Researcher: The target is an H-type lectin domain-containing protein from an unclassified Epibacterium, possibly just one domain: MRTTRLRNPRTSIVQGDVEVFSEFDSGGTMWTGEGERERRLHLRFDEAFAAPPAIHLTASLMDMDHAAAYRAELVAEEISAEGFDVVFRTWSDSRVARVRAAWMAIGDMPFEDDWDVE

The starting antibody Fv, numbered sequentially along each chain, is: VH: EVKLVESGGGLVKPGGSLKLSCAASGFTFSKYWMSWVRQSPEKRLEWVAEVNPKGNRKYYPDTVTGRFTISRDNAKNILYLEMSSLRSEDTAMYYCTRDLGLSVGTGGFAYWGQGTLVTVSA VL: DILLTQSPASLSASVGETVTITCRASENKSDNIAWYQQKQGKSPQLLVYNADLLEEGVPSRFSGSGSDTQFSLKINTLQPEDFGTYYCQHYYKNPWTFGGGTKLEIK

Predicted starting complex, target first:
Amino acid sequence: MRTTRLRNPRTSIVQGDVEVFSEFDSGGTMWTGEGERERRLHLRFDEAFAAPPAIHLTASLMDMDHAAAYRAELVAEEISAEGFDVVFRTWSDSRVARVRAAWMAIGDMPFEDDWDVE
Amino acid sequence: EVKLVESGGGLVKPGGSLKLSCAASGFTFSKYWMSWVRQSPEKRLEWVAEVNPKGNRKYYPDTVTGRFTISRDNAKNILYLEMSSLRSEDTAMYYCTRDLGLSVGTGGFAYWGQGTLVTVSA
Amino acid sequence: DILLTQSPASLSASVGETVTITCRASENKSDNIAWYQQKQGKSPQLLVYNADLLEEGVPSRFSGSGSDTQFSLKINTLQPEDFGTYYCQHYYKNPWTFGGGTKLEIK
């Protein structure tokens, strides 16, 4: 278990949903291929955190062929104050049509009373 | 209809400065990352600047870092590019683009202006 | 930085033919590949994003494919309006990089 302590008045929750891939119609290798396969995309925050935030990541949609075993790994990688990677992996004979991920980032951000005039 | 209109290009001598403008309409300008992309006489495309919706995060490639400054006026819906210490290799058509969001469903640069020409020569 | 090697640099083809343009990435990082069409005197226009998704309004004769480091744009049944220059772009992280372009000319 890992605990990240947040400073109350500067704590922000940033969340969204992202389509990691959709390969059924295109015949992409997540759907038609086999073996170890990976899809990776980088999400960037509109405003940076003060330090790398805590990330929670879950599948909001997982569309897989019923004829093969369900093999799915969905992880956050390369976590920084500016963004992180959503990474989906599958392997063997699994066939994955599409994946959407819900994500949440929690951490401290610069408080608005600290802004510079531009 | 999304519209981006660049202006401020022209002829300038090496070492000179120039400020480009891009007027934006047809979308909520303050919610989008914005970029400048240039196209050389050899037709090579190069991204040269981007700025976040708020205007406080700015990014540049090494080729222009320290010489170019991107900025935005969200009240007027105008994107700017201030160029200084200009070199002959900065000669290009400069396009204003609406940049990537959080990457989902808006991948690639979908909206480009017509461009404004910058010529740097003695 | 992800470098893109686009081939061929130029291509001549006739109306009605099928052509394929390739784009090779220097790293296997992601499938965040876009394809653009630029007609003479115009700005680039987005055709494909995420390697294989068509932008709204793009004719179905265009298709993108590929994964890892190898990507392609295919144009089936070439039309007169398809002549111009095509660019690939990788947009995993900045700096956003473009391929060198492929000029498609009428034979």
């Amino acid at each position: 278990m890992r605990t990240t302590r947040l400073r109350n008045p500067r704590t922000s929750i940033v969340q969204g949903d992202v389509e990691v891939f959709s390969e059924f119609d295109s015949g992409g290798t997540m759907w038609t291929g086999e073996g170890e396969r990976e899809r990776r995309l980088h999400l960037r925050f509109d405003e940076a955190f003060a330090a790398p935030p805590a990330i929670h990541l879950t599948a909001s949609l997982m569309d897989m062929d019923h004829a093969a075993a369900y093999r799915a790994e969905l992880v956050a990688e390369e976590i920084s104050a500016e963004g992180f990677d959503v990474v989906f992996r599958t392997w063997s004979d699994s066939r994955v049509a599409r994946v959407r991920a819900a994500w949440m980032a929690i951490g401290d951000m610069p408080f608005e009373d600290d802004w510079d005039v531009e | 209809e999304v519209k981006l209109v660049e202006s401020g290009g022209g002829l300038v001598k090496p070492g000179g400065s120039l400020k480009l403008s891009c007027a934006a309409s047809g979308f909520t300008f303050s919610k989008y990352w914005m970029s400048w992309v240039r196209q050389s006489p050899e037709k090579r495309l190069e991204w040269v600047a981007e700025v976040n919706p708020k205007g406080n995060r700015k990014y540049y490639p090494d080729t222009v870092t320290g010489r170019f400054t991107i900025s935005r006026d969200n009240a007027k819906n105008i994107l700017y590019l201030e160029m200084s210490s200009l070199r002959s290799e900065d000669t290009a058509m400069y396009y204003c683009t609406r940049d990537l969001g959080l990457s989902v469903g808006t991948g690639g640069f979908a909206y480009w202006g017509q461009g404004t020409l910058v010529t740097v020569s003695a | 930085d992800i470098l893109l090697t686009q081939s061929p640099a130029s291509l001549s083809a006739s109306v009605g033919e099928t052509v394929t343009i390739t784009c090779r990435a220097s790293e296997n990082k992601s499938d965040n590949i876009a394809w653009y069409q630029q007609k003479q005197g115009k700005s680039p226009q987005l055709l494909v994003y995420n390697a294989d998704l068509l932008e709204e309004g793009v004719p179905s004769r265009f298709s993108g494919s590929g994964s890892d480091t190898q990507f392609s744009l295919k144009i089936n049944t070439l039309q007169p309006e398809d002549f111009g220059t095509y660019y690939c772009q990788h947009y995993y992280k900045n700096p956003w990089t473009f391929g060198g372009g492929t000029k498609l000319e009428i034979k």

Modeller: All structures and binding outcomes here are computed predictions, not measurements.

Researcher: What happens with VH W33Q and VL S30D? In CDR-H1, W33 lies against target R44 and D46 and hydrogen-bonds to D46, while S30 in CDR-L1 grazes target R40.

Modeller: This variant is predicted to bind much worse, so the starting design remains the reference. No reliable pose emerges. Losing the broad tryptophan ring is a plausible cause, but the changes cannot be separated.

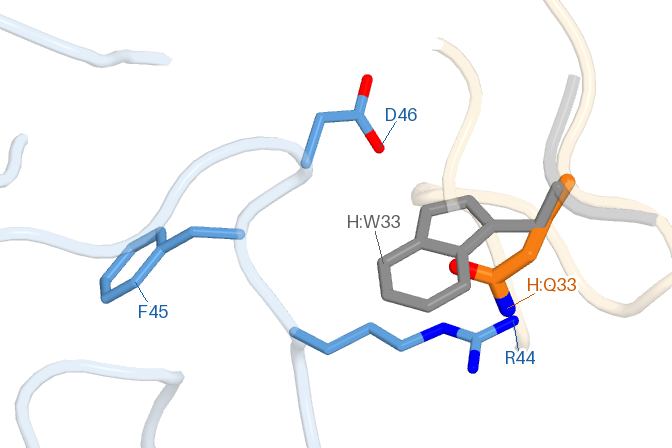
VH W33Q laid onto the earlier pose, with the old side chain gray, the new one orange and target R44, F45 and D46 blue. The close-ups each come from a single predicted structure, whose polar contacts are dashed; the text follows the consensus of the predictions, so the two can differ.

Researcher: What about VH R57Y with VL Y92I? R57 in CDR-H2 hydrogen-bonds to the target's F45 backbone and touches E82. Y92 in CDR-L3 rests on target R40, L41, H42 and D85, hydrogen-bonding to D85.

Modeller: Predicted binding is much worse, and the reference stays. The pose shifts, VH Y57 meets target E47 and A48, and VL I92 finds no stable contact. Isoleucine lacks tyrosine's reach and hydroxyl, which may contribute.

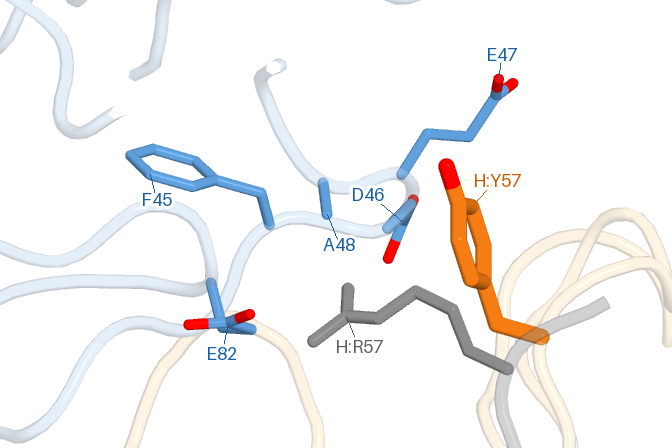
VH R57Y with target F45, D46, E47, A48 and E82.

Researcher: Take VH V104G and VL D31N. V104 in CDR-H3 touches target V18. D31 in CDR-L1 forms a salt bridge with target R39 but sits near the similarly charged E23.

Modeller: The pair is predicted to bind better and becomes the reference. VH G104 only brushes target D17, while VL N31 still lies against R39. Relieving repulsion from E23 may outweigh the lost salt bridge, or glycine may let its loop settle.

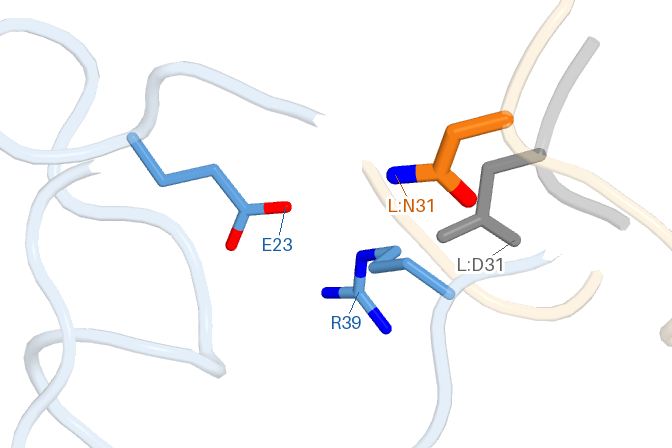
VL D31N with target E23 and R39.

Researcher: And VH P53S with VL N32A? P53 in CDR-H2 sits against target D46, and N32 in CDR-L1 against target L41.

Modeller: Binding is predicted to be about the same, so neither is kept. VH S53 hydrogen-bonds to D46 through backbone and side chain, while VL A32 loses its contact. The gain and loss may cancel.

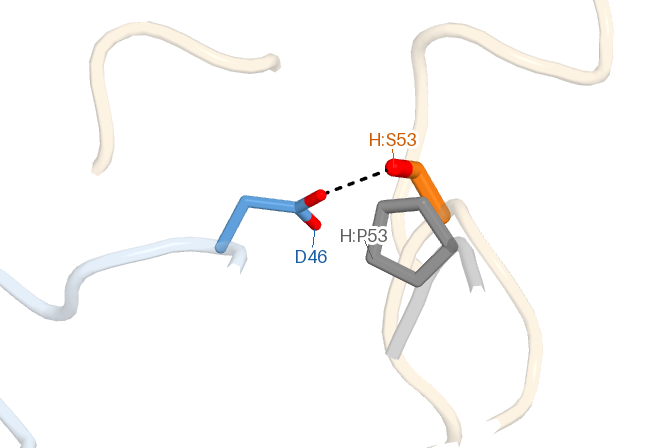
VH P53S with target D46.

Researcher: Suppose VH P53H replaces that proline against target D46, and VL N31S replaces the asparagine against target R39.

Modeller: That is predicted to bind much worse and is dropped. VH H53 hydrogen-bonds to D46, but the pose moves, VH N52 loses its bond to the D46 backbone, and VL S31 has no lasting contact. Histidine may crowd the loop, or serine may be too short.

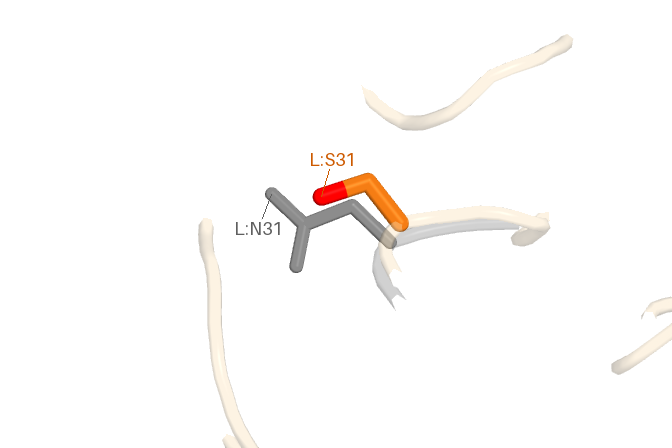
VL N31S, with the old binder laid onto the new pose and no target residue close enough to draw.

Researcher: How do VH P53N and VH L100R fare? The proline touches target D46, and the backbone of L100 in CDR-H3 hydrogen-bonds to target R44.

Modeller: Much worse binding is predicted, leaving the reference in place. VH N53 touches D46, but VH R100 makes no steady contact. In a shifted pose, VH W33 and R57 lose their hold on D46 despite new bonds elsewhere. Adding positive charge near R44 may be unfavorable.

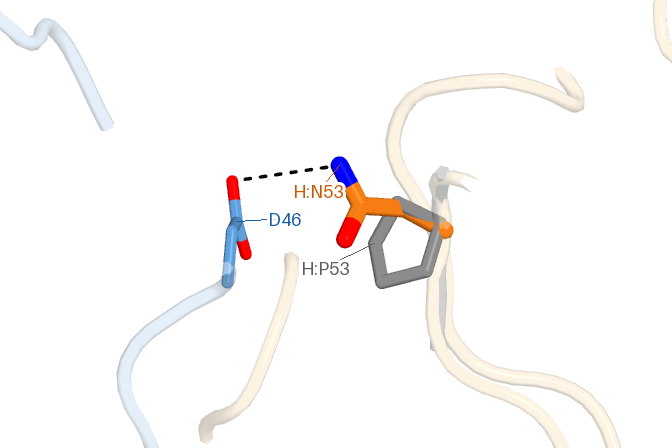
VH P53N with target D46, the old binder laid onto the new pose.

Researcher: Consider VH L102T and VL K93D. L102 in CDR-H3 contacts target F45 and W103, and K93 in CDR-L3 contacts target H42.

Modeller: Predicted binding is essentially unchanged, and the reference stands. VH T102 touches R44 and F45 and hydrogen-bonds to D46, while VL D93 loses contact. New polar bonds may offset the lost packing.

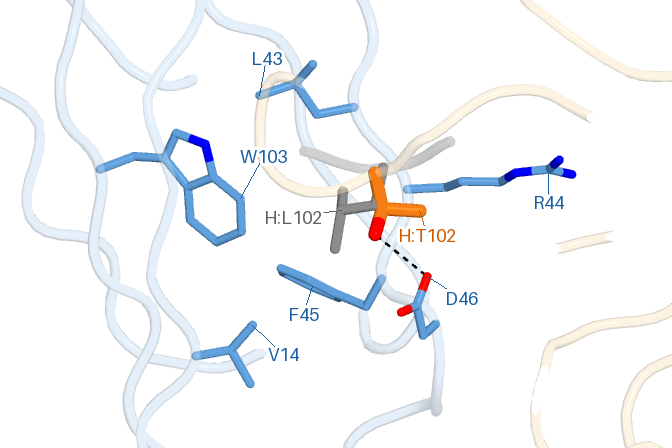
VH L102T with target residues including R44, F45, D46 and W103.

Researcher: What of VH P53G and VL N32L, where the old residues touch target D46 and L41, respectively?

Modeller: They are predicted to bind worse and are set aside. The VH G53 backbone hydrogen-bonds to D46, and VL L32 still meets L41, so the contacts do not explain the decline. Glycine might make the loop too flexible.

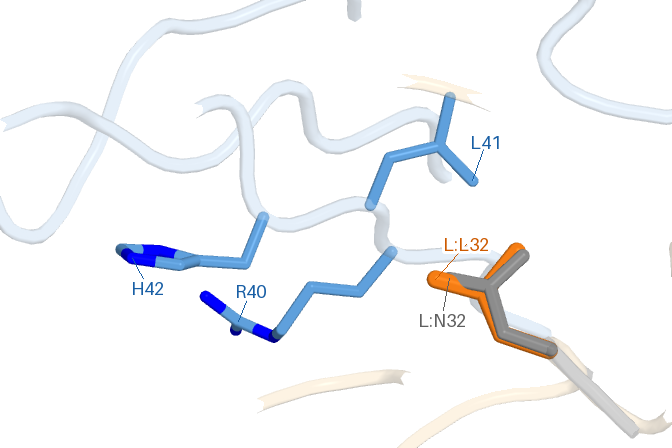
VL N32L with target R40, L41 and H42.

Researcher: Within CDR-L1, what about VL S30N and N32V? S30 skims target R40 and L41, and N32 rests on L41.

Modeller: Again the prediction is worse binding, and the reference holds. VL N30 gains packing and a hydrogen bond with R40, but VL V32 loses L41. Alanine lost that contact too without an overall decline, so this is at most a partial explanation.

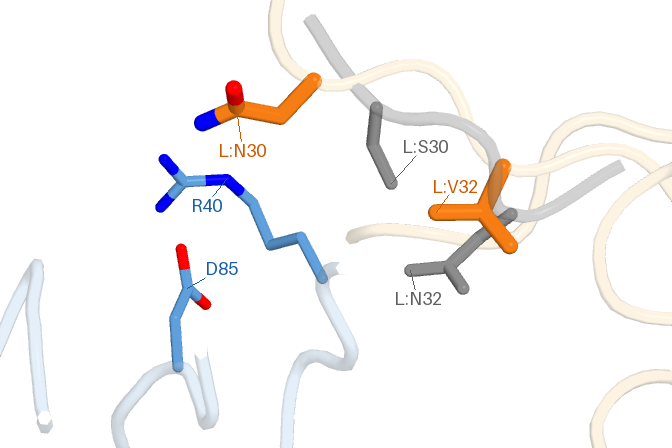
VL S30N and N32V with target R40 and D85, the old binder laid onto the new pose.

Researcher: Now take VH G105L and VL D52N. G105 in CDR-H3 has no stable target contact, while D52 in CDR-L2 touches and hydrogen-bonds to target S26.

Modeller: This variant is predicted to bind better, and both changes enter the reference. VH L105 lies against target V18 and L43, VL N52 hydrogen-bonds to the S22 backbone, and VH G104 gains a backbone-to-backbone bond with R44. Covering hydrophobic strand residues and removing negative charge near target E23 could both help.

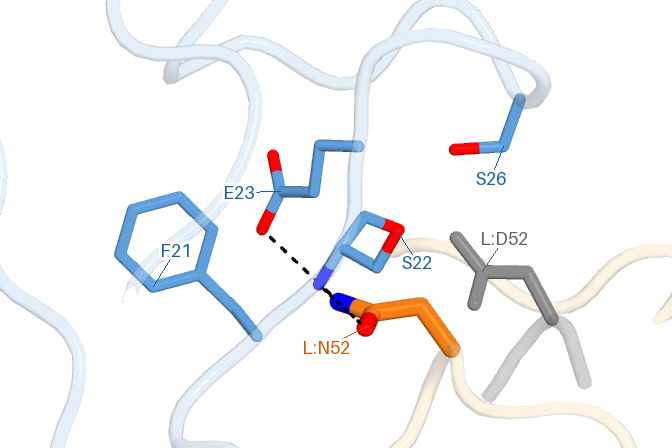
VL D52N with target F21, S22, E23 and S26.

Researcher: How about VH N52H with VL W96D? This CDR-H2 asparagine hydrogen-bonds to the target's D46 backbone, and W96 in CDR-L3 lies against target R44.

Modeller: The variant is predicted to bind much worse and is discarded. VH H52 keeps the backbone bond, but VL D96 makes no steady contact, and VH W33 and P53 lose D46. Histidine may displace its neighbors, or losing tryptophan may reshape the site.

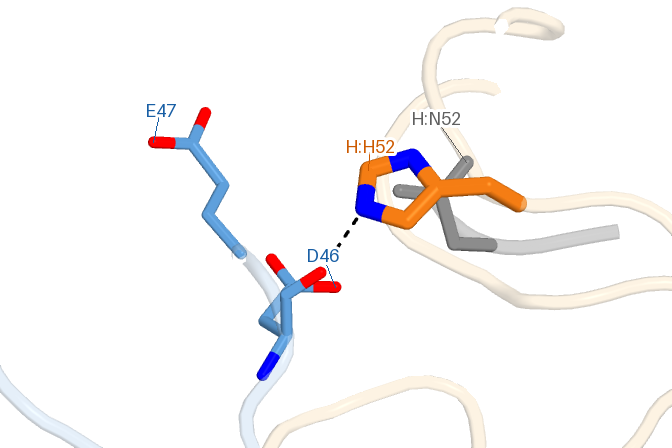
VH N52H with target D46 and E47.

Researcher: And VH E50Y with VL N52K? E50 in CDR-H2 forms a salt bridge with target R44, and VL N52 bonds to the target's S22 backbone.

Modeller: Predicted binding is worse, so the reference is retained. VL K52 gains a salt bridge with target E23, but VH Y50 has no stable contact and VH W33 leaves R44. The new charge pair and new VL backbone bonds to R44 apparently fail to compensate.

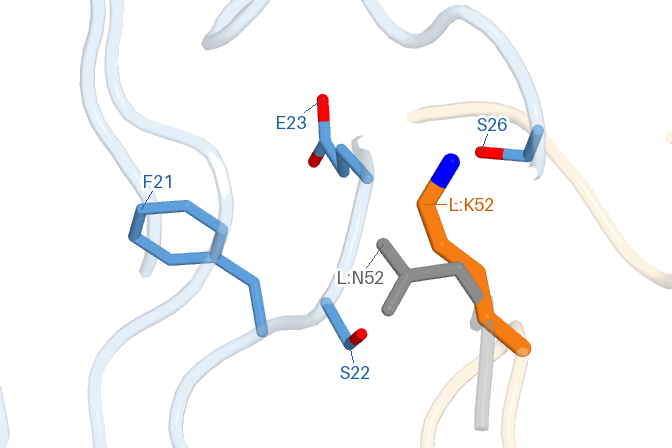
VL N52K with target F21, S22, E23 and S26.

Researcher: What if VH W33F accompanies VL N52D? The tryptophan contacts target R44 and hydrogen-bonds to D46, and the asparagine holds the target's S22 backbone.

Modeller: Together they are predicted to bind much worse, and neither stays. VH F33 retains R44 but loses D46, having no ring NH to donate. VL D52 only grazes target T29 and R39, and VH G104 and VL N31 lose their backbone bonds. Both changes remove a hydrogen-bond donor, and either could be responsible.

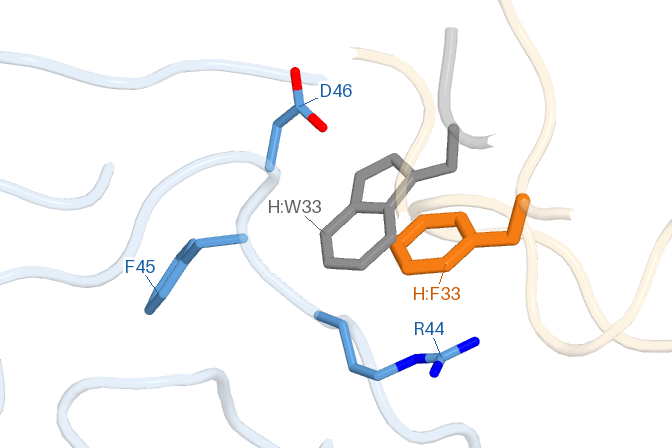
VH W33F with target R44, F45 and D46.

Researcher: Take VL N32Y and VL N52S. N32 now touches target L41 and H42 and hydrogen-bonds to the H42 backbone, while N52 bonds to the target's S22 backbone.

Modeller: These are predicted to bind worse, and the reference carries on. The pose shifts: VL Y32 keeps L41 but bonds to the target's V20 backbone, VL S52 just brushes S26, and VH G104 loses its R44 bond. Asparagine's size and amide may suit both sites better.

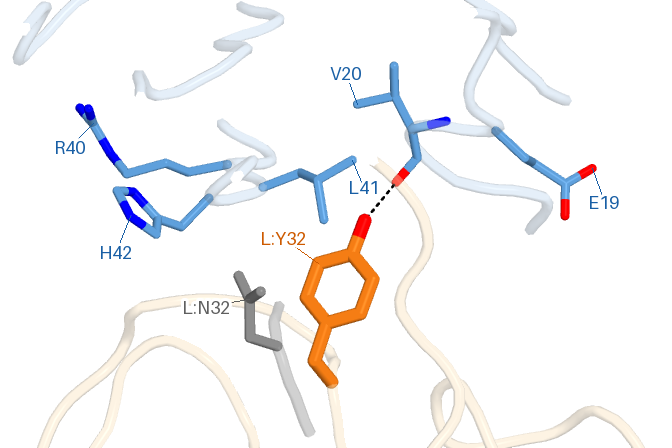
VL N32Y with target E19, V20, R40, L41 and H42.

Researcher: What about VL N31Y and VL Y92R? N31 bonds backbone to backbone with target R40, and Y92 touches target H42 and hydrogen-bonds to D85.

Modeller: The prediction shows little difference, so they are not adopted. VL Y31 keeps the backbone bond and adds a hydrogen bond to target R39. VL R92 hydrogen-bonds to H42 and forms a salt bridge with D85. Preserving the same partners probably explains the tolerance.

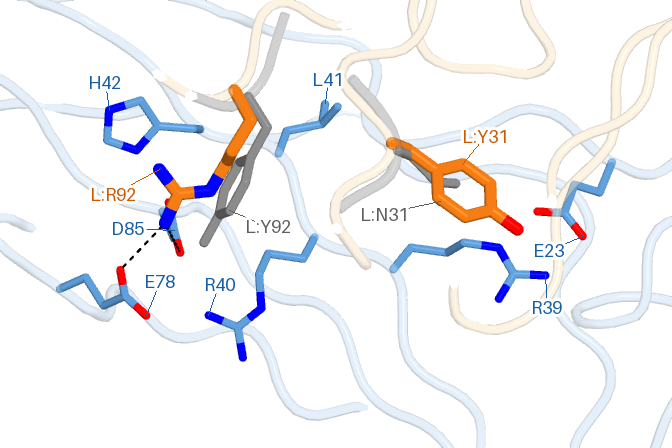
VL N31Y and Y92R with target residues including R39, R40, H42 and D85.

Researcher: And VH L105V with VL P95L? L105 covers target V18 and L43, while P95 in CDR-L3 has no steady target contact.

Modeller: The pair is predicted to bind better and becomes the reference. VH V105 keeps only V18, and VL L95 still makes no stable contact. Elsewhere, VL N52 gains target F21, framework VL S67 hydrogen-bonds to R39, and VL W96 leaves R44. The benefit may be indirect, through loop shape.

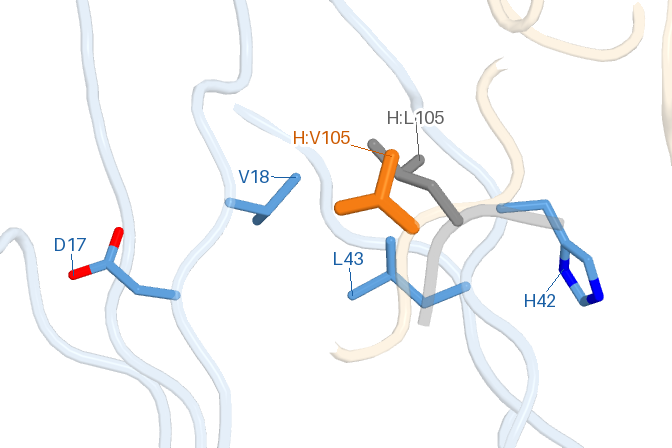
VH L105V with target D17, V18, H42 and L43.

Researcher: Which design is best overall?

Modeller: This one, predicted to bind much better than the start with a confidently modelled interface. It carries VH V104G and G105V and VL D31N, D52N and P95L: VH: EVKLVESGGGLVKPGGSLKLSCAASGFTFSKYWMSWVRQSPEKRLEWVAEVNPKGNRKYYPDTVTGRFTISRDNAKNILYLEMSSLRSEDTAMYYCTRDLGLSGVTGGFAYWGQGTLVTVSA VL: DILLTQSPASLSASVGETVTITCRASENKSNNIAWYQQKQGKSPQLLVYNANLLEEGVPSRFSGSGSDTQFSLKINTLQPEDFGTYYCQHYYKNLWTFGGGTKLEIK

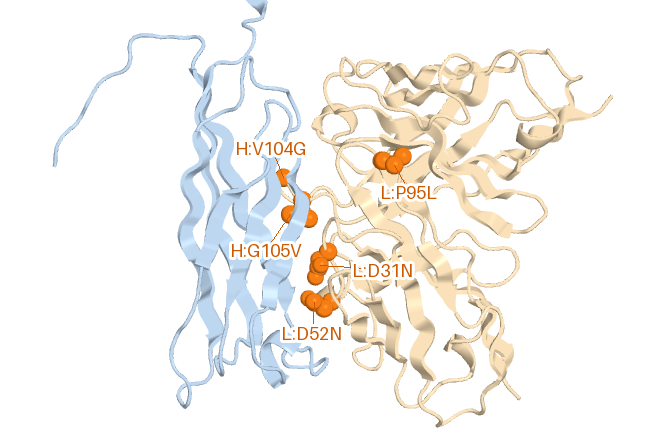
The final complex, with the target pale blue, the binder pale orange and side chains that differ from the start as orange spheres.

Researcher: What does this target want from a binder?

Modeller: Changes came in pairs, so individual preferences are inferences. Around target R44 and D46, the predictions favor acids at VH 50 and 99 for salt bridges to R44, and tryptophan at VH 33 to cover both residues and bond to D46. VH N52 and R57 hold the nearby backbone, beside proline or perhaps serine at VH 53. In CDR-H3, they favor glycine at VH 104, whose backbone bonds to R44, and a compact hydrophobic residue at VH 105 against V18.

Along the target's R39 to H42 strand, they favor asparagine at VL 32, asparagine or tyrosine at VL 31, and a long hydrogen-bond donor at VL 92, tyrosine or arginine, reaching H42 and D85. Near target S22 and E23, they favor neutral asparagine at VL 52.

The predictions argue against acids facing target E23, replacing VH W33 or E50, arginine at VH 100, and bulky residues in place of VH N52 or P53, particularly where the hold on R44 and D46 is disturbed.